Nanobody variants against a DH domain-containing protein

The target is a DH domain-containing protein from Alteromonadales, possibly a single domain of it. The site consists mostly of helices, with a loop near the N-terminus.

Target sequence: MSEKIQWQPISMLPLLVQMVEEVHSSTQQQTLNLEKAKGNPFLFSACELIRTERAYQEQLGSLSLFQQQCERWLAEDIQPENEVMVMDTLERLLEMDIMTKTVLTQLKSFVGT

Starting nanobody: QVQLQESGGGLVQPGGSLRLSCAASGFTFSSYAMYWVRQAPEKGLEWVSTISGDPGTTYYKDSVKGRFTVSRDNAKNTLYLQMNSLKPEDAAQYYCAKGVGFGGSAAKVFFDYPYRGQGTQVTVSS

The predicted pose of the binder on its target:
């Protein structure tokens, strides 16, 4: 349980949905970019790879917090249309967890001399 | 350091208009979506509007569509909210918020409020 998180009211759901869509699009683009760069181990410096790995590890944490926020909203008495949006968002977050782990795996292929 | 400063709030009659401004510094303004959120006394935060960085796309809470217009001037690092046909239910403290790009910061923006200004008060007399 994240005791320091200020959980948000359902009136913030549209913003969360917009952020999830933005993160989804950028993560999808990152997987495509890394696939195109496959086989060029010197394209990225070690510093760039470390920063990128940290960013996507932090993204896993952000996705987990968004999932917890969505689960809290489902435990409230919310309107049916919001319930559908929250459930769709949870499904998208599960997909994004997999996509983010794929990026992290792709980044390992550039590690080395 | 990210800094956001809202201004332009005030007292208006129902049906009146106000234009809010949000001066931004400490980041590349045009690279980020920007948000307006509001909070009435003893109520939670409520999303109002979003504008993309480039700024081709806008979104509005249903109850403000057709009355509020979000815009930005990337050359001046300034976000605006034109509020027309104001109603008593629009009375609130209004905050602008910096969006995130991609990567790991999204939860900080959504939960942690350090990327939000101090706000500006909109009061609609009844």
């Amino acid at each position: 349980m994240s005791e320091k998180i200020q959980w948000q009211p359902i009136s913030m759901l549209p913003l969360l949905v917009q952020m999830v869509e933005e993160v989804h699009s950028s993560t999808q683009q990152q997987t495509l970019n890394l696939e195109k760069a496959k086989g060029n181990p010197f394209l990225f410096s070690a510093c760039e790879l470390i920063r990128t790995e940290r960013a996507y590890q932090e993204q896993l944490g952000s996705l987990s917090l968004f999932q917890q926020q969505c689960e809290r909203w489902l435990a409230e008495d919310i309107q049916p249309e919001n319930e559908v949006m929250v459930m769709d968002t949870l499904e998208r977050l599960l997909e994004m967890d997999i996509m983010t782990k794929t990026v992290l795996t792709q980044l390992k292929s550039f590690v080395g001399t | 350091q990210v800094q956001l400063q809202e201004s332009g709030g005030g007292l208006v009659q129902p049906g009146g208009s106000l234009r809010l401004s949000c001066a931004a510094s400490g980041f590349t303004f045009s690279s980020y979506a920007m948000y307006w959120v509001r909070q009435a006394p003893e109520k939670g935060l409520e999303w109002v509007s979003t504008i993309s960085g480039d700024p081709g796309t806008t979104y509005y809470k249903d109850s403000v569509k057709g009355r509020f217009t979000v815009s930005r001037d990337n050359a001046k690092n300034t976000l605006y909210l034109q509020m027309n046909s104001l109603k008593p239910e629009d009375a609130a403290q209004y905050y602008c918020a910096k969006g995130v790009g991609f990567g790991g910061s999204a939860a900080k923006v959504f939960f942690d409020y350090p990327y939000r200004g101090q706000g500006t008060q909109v009061t609609v007399s009844s």

All structures, and all judgments of whether a substitution strengthens, weakens or maintains binding, are computed rather than measured. Numbering is sequential along each chain. Each variant is built on and compared with the incumbent, the best design so far, and its substitutions carry forward only if it takes that place.

Problem: What does A107K/F111M, in the binder's CDR3, do?

Solution: It is predicted to destabilize the complex greatly. In the incumbent, A107 rests against target S62 and L65, while F111 lies among target I5, W7, Q8, L65, F66 and Q69. The variant has no reliable pose; crowding by lysine and loss of the ring are both plausible causes.

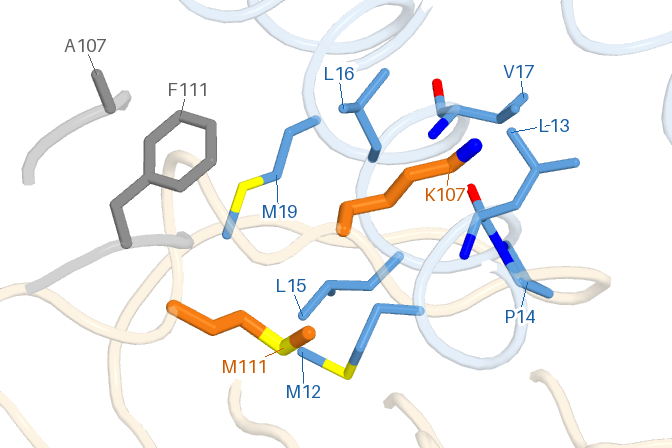
A107K/F111M laid onto the earlier design's pose, with old side chains gray, new ones orange and target residues, including M12, L15 and M19, blue. Here and below, any dashes link polar atoms that lie close in one sampled model; the text counts only contacts that most of the models share.

Problem: How does A107P/K108D, also in CDR3, fare?

Solution: It is computed to be strongly unfavorable. A107 makes a backbone hydrogen bond to target S62, whereas K108 has no lasting contact. The new pose is uncertain, but proline removes a backbone NH and aspartate reverses a charge, so either could disturb the loop.

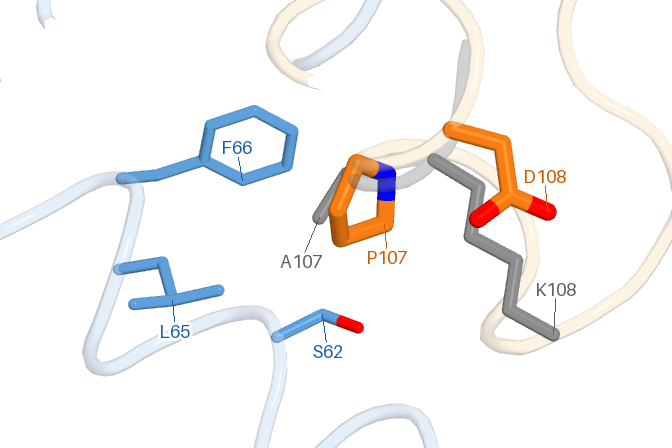
A107P/K108D with target S62, L65 and F66.

Problem: What follows from Y35V/F110V, in CDR1 and CDR3?

Solution: The pair is predicted to impair binding severely. Y35 touches target L15 and M19, and F110 nestles among those two and target Q8, M12, L16, F66 and W73. No dependable pose emerges, and valines are probably too short to cover this largely hydrophobic patch.

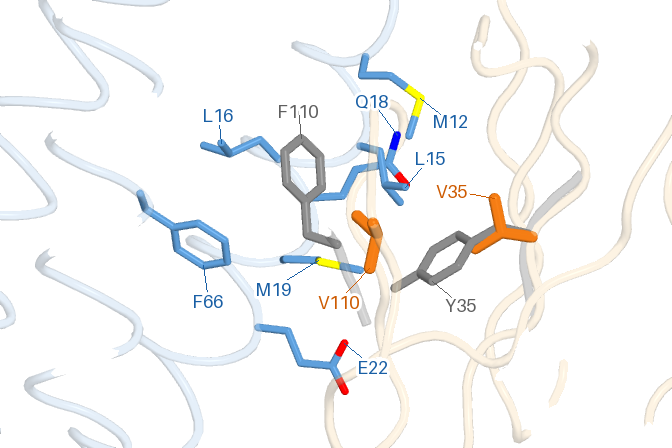
Y35V/F110V laid onto the earlier design's pose, with target L15, M19 and F66.

Problem: How does V100L/A107S, in CDR3, compare?

Solution: It is predicted to destabilize the complex. V100 only grazes target E22, while leucine packs against target M19 and E22. Serine adds a hydrogen bond to target S62, but binder T50 stops packing against target Q18. Added local contacts need not improve the whole interface.

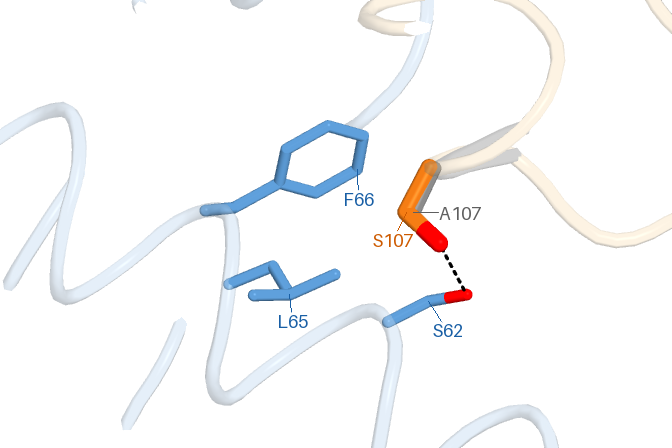
A107S with target S62, L65 and F66.

Problem: What does Y113T do in CDR3?

Solution: It is computed to be about neutral, and the incumbent stays. Both side chains merely brush target Q6, suggesting that the ring contributes little.

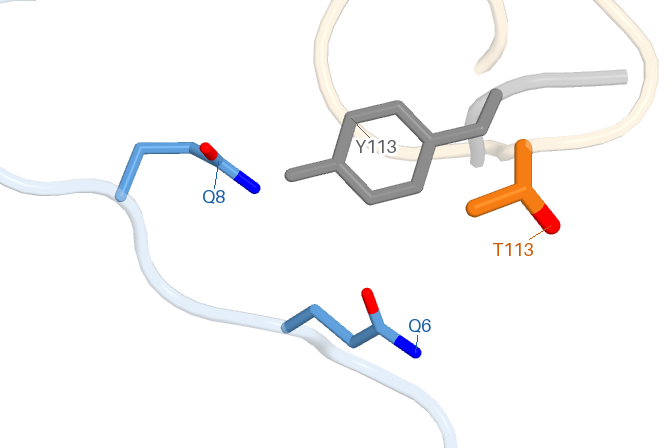
Y113T with target Q6 and Q8.

Problem: What is the effect of V100E/G104Y, in CDR3?

Solution: It is predicted to impair binding. G104 hydrogen-bonds through its backbone to target A55 and S62, a close approach that tyrosine may obstruct. Glutamate could also repel target E22, though there is no trustworthy pose to confirm either idea.

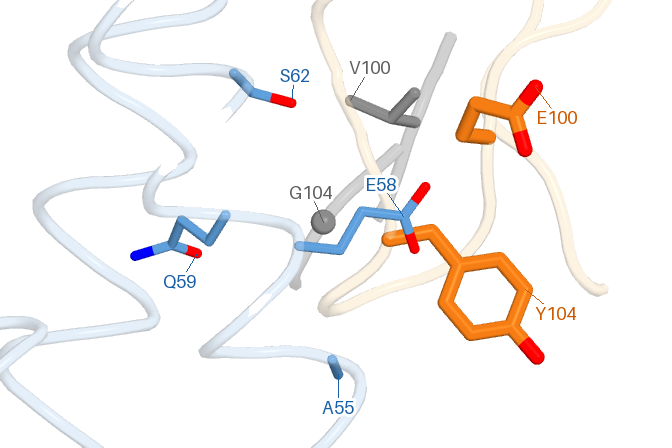
V100E/G104Y with target A55, E58, Q59 and S62.

Problem: How does S52F/A106G, in CDR2 and CDR3, fare?

Solution: It is computed to be highly unfavorable. S52 has no stable target contact, while A106 leans on target F66. The variant cannot be placed confidently. Glycine removes a packing methyl group, but the bulky phenylalanine may share the blame.

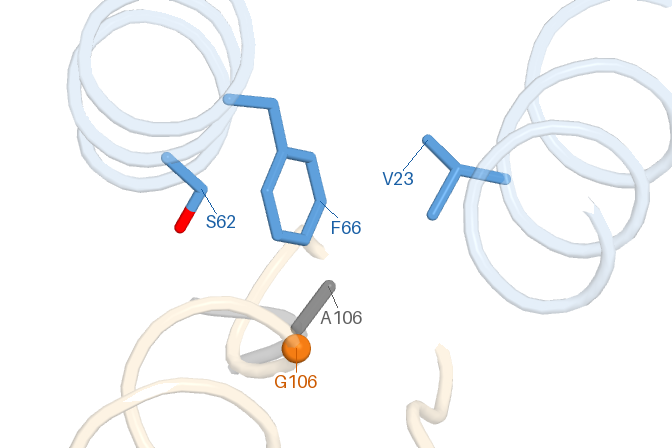
A106G with target V23, S62 and F66.

Problem: What follows from S105G/Y113L, in CDR3?

Solution: It is predicted to stabilize the complex and becomes the incumbent. Position 105 still skims target S62, and leucine gives up the faint contact with target Q6. Binder F110 gains a backbone hydrogen bond to target Q8, so the loop may settle better, though neither substitution can be credited alone.

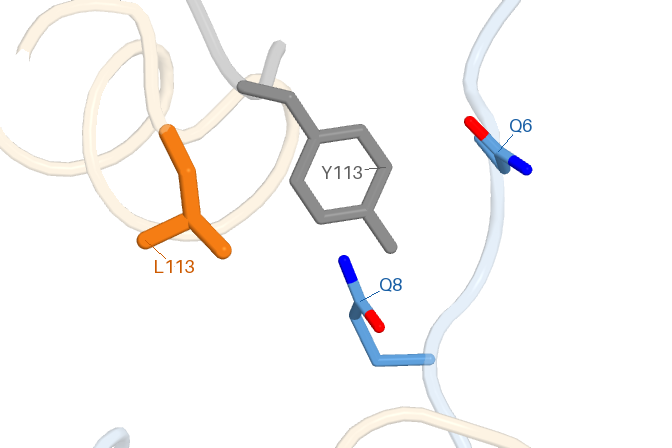
Y113L with target Q6 and Q8.

Problem: What does A106E do in CDR3?

Solution: It is predicted to impair binding severely. Alanine meets the ring of target F66, and the glutamate variant yields no reliable pose. A longer, charged side chain probably suits this nonpolar contact poorly.

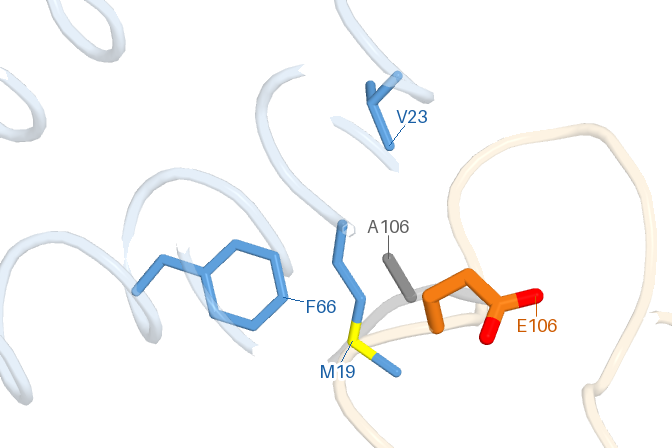
A106E with target M19, V23 and F66.

Problem: How does F111N/L113N, in CDR3, compare?

Solution: The pair is predicted to destabilize the complex greatly. F111 bridges the target's loop at I5 and W7 and its helix at L65 and F66, while L113 has no persistent partner. The new pose is uncertain; losing the ring seems the likelier cause, but is not tested alone.

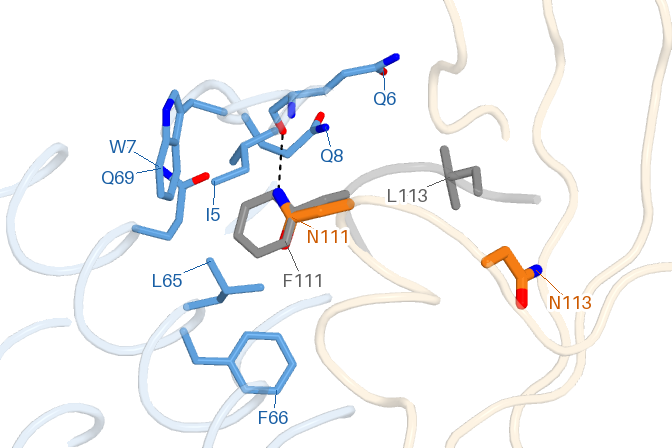
F111N/L113N with target I5, W7, L65 and F66.

Problem: What is the effect of V100Y/V109M, in CDR3?

Solution: It is computed to be strongly unfavorable. Tyrosine reaches target V23 and hydrogen-bonds to the backbone of target M19, while methionine keeps valine's contact with M19 and adds target L15. However, binder Y35 loses target M19, and binder A107 loses its bond to target S62 and its contact with target L65. The extra bulk may displace neighboring residues.

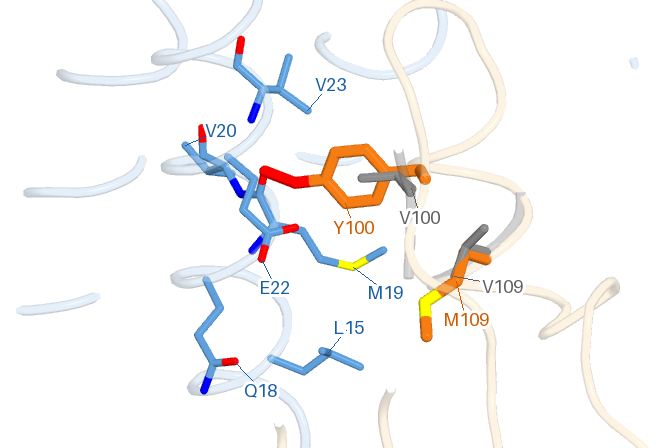
V100Y/V109M with target L15, M19 and V23.

Problem: How does F102L/F110L, in CDR3, fare?

Solution: It is predicted to impair binding greatly. F102 now only grazes target S26, whereas F110 fills the patch around target M12, L16 and F66. Although no dependable pose is available, leucine may be unable to fill the ring's space despite being hydrophobic.

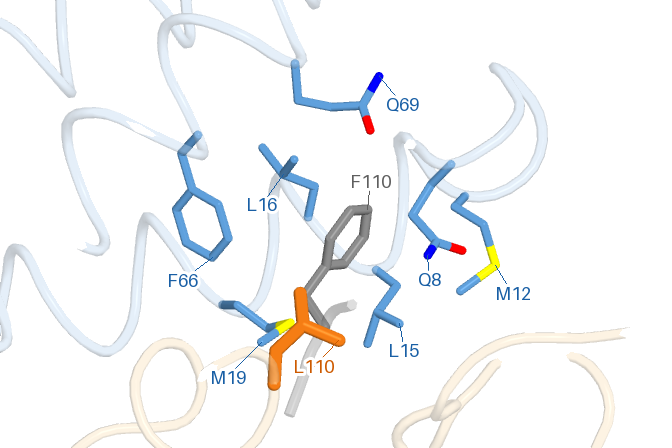
F110L with target M12, L15, L16, M19 and F66.

Problem: What does V100A do in CDR3?

Solution: It is predicted to improve binding and is carried forward. Alanine drops valine's marginal contact with target E22, while binder Y59 gains packing against target Q18 and binder A107 against target F66. A smaller side chain may let the surrounding surfaces fit more closely.

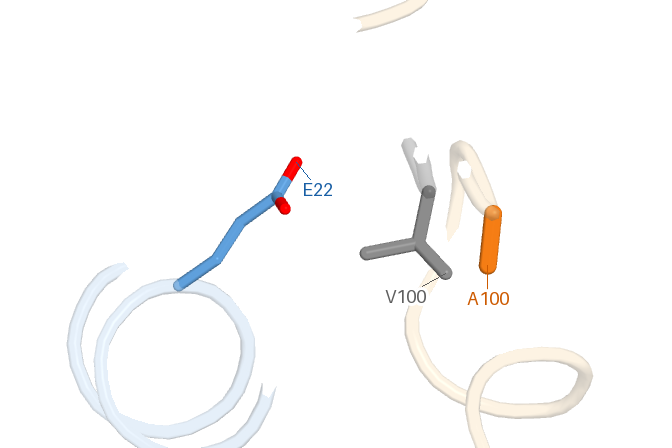
V100A with target E22.

Problem: What follows from Y35R, in CDR1?

Solution: It is predicted to destabilize the complex greatly. Arginine keeps tyrosine's contact with target L15 but not M19. Binder V37 and W47 lose target M12 and Q18 respectively, and binder F110 loses its hydrogen bond to target Q8. A charge beside this hydrophobic patch may unsettle the wider interface.

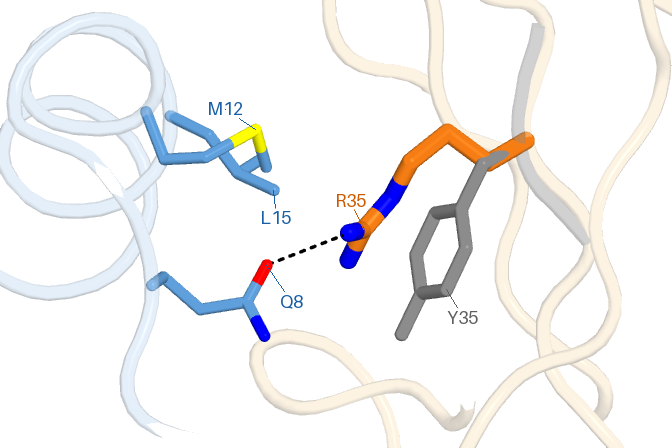
Y35R with target Q8, M12 and L15, the old binder laid onto the new pose.

Problem: How does G103H/Y115L, in CDR3, compare?

Solution: It is computed to be highly unfavorable. Histidine packs against target A55, where glycine lightly touched target V23, Q59 and S62, and leucine loses a faint contact with target Q6. Binder F110 and L113 both lose backbone hydrogen bonds to target Q8, suggesting that the loop shifts.

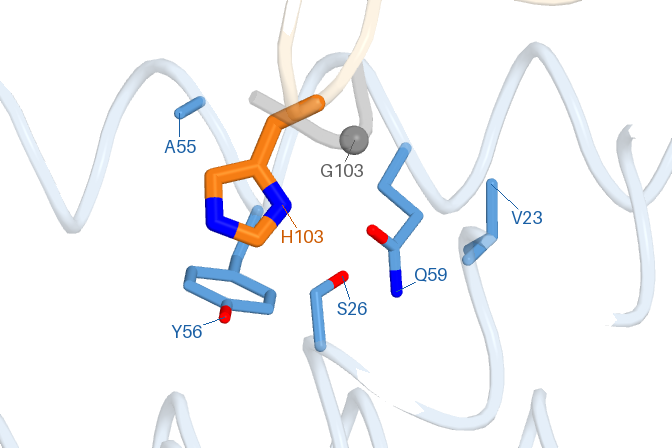
G103H with target V23, A55 and Q59.

Problem: What is the effect of F102L/A107S, in CDR3?

Solution: It is predicted to impair binding. F102 has no steady partner in this incumbent, and leucine reaches target A55 and Y56. Serine replaces the backbone hydrogen bond to target S62 with a side-chain one, and binder Y59 loses target Q18. Both variants containing A107S fall behind, which casts suspicion on serine without isolating it.

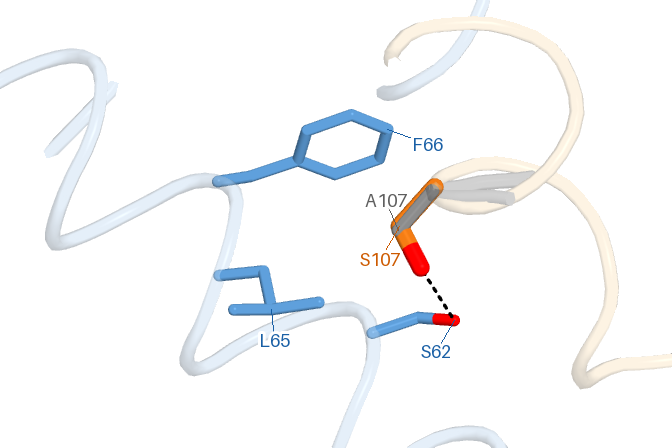
A107S with target S62, L65 and F66.

Problem: What does G103T/F110G do in CDR3?

Solution: It is computed to be strongly unfavorable, and its pose is uncertain. Glycine removes the ring that lies against target M12, L15, L16, M19 and F66, probably leaving that patch unfilled. Threonine may also crowd the loop where G103 skims the target.

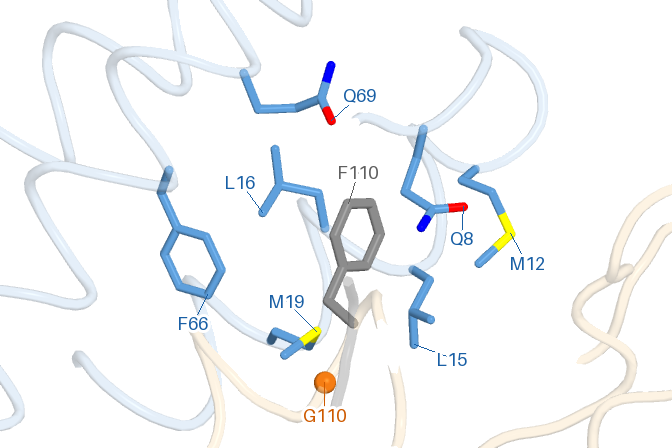
F110G with target M12, L15, L16, M19 and F66.

Problem: How does P55G/F102Y, in CDR2 and CDR3, fare?

Solution: It is predicted to stabilize the complex and becomes the incumbent. Binder position 55 has no lasting contact before or after. Unlike phenylalanine, Y102 packs against target A55 and hydrogen-bonds to target E58. Its hydroxyl offers a plausible explanation, though an indirect effect of glycine remains possible.

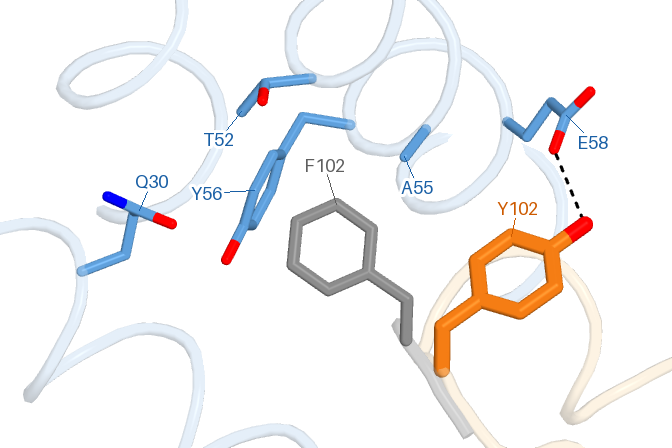
F102Y with target A55, Y56 and E58.

The best design overall carries P55G/V100A/F102Y/S105G/Y113L and is predicted to bind far better than the start, with a confidently modelled interface.

Final nanobody: QVQLQESGGGLVQPGGSLRLSCAASGFTFSSYAMYWVRQAPEKGLEWVSTISGDGGTTYYKDSVKGRFTVSRDNAKNTLYLQMNSLKPEDAAQYYCAKGAGYGGGAAKVFFDLPYRGQGTQVTVSS

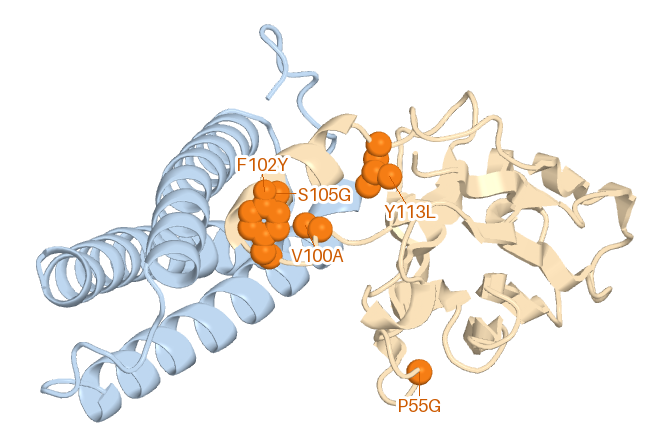
The whole final complex, with the target pale blue, the binder pale orange and the side chains that differ from the start as orange spheres.

The predictions favor aromatic rings at binder positions 110 and 111, with F110 covering target M12, L15, L16, M19 and F66, and F111 spanning target I5, W7 and L65. Binder Y35, V37, L45 and W47 extend this packing along the target helix bearing M12 and L15. Elsewhere in CDR3 they favor small residues: alanine at 100, 106 and 107 and glycine at 103 to 105, which probably let the backbone approach target S62. Tyrosine at binder position 102 appears to suit target E58. They disfavor arginine at binder position 35 and glutamate at 106 and, on the evidence of paired substitutions, replacing either central phenylalanine or adding bulk at 100, 103, 104 or 107.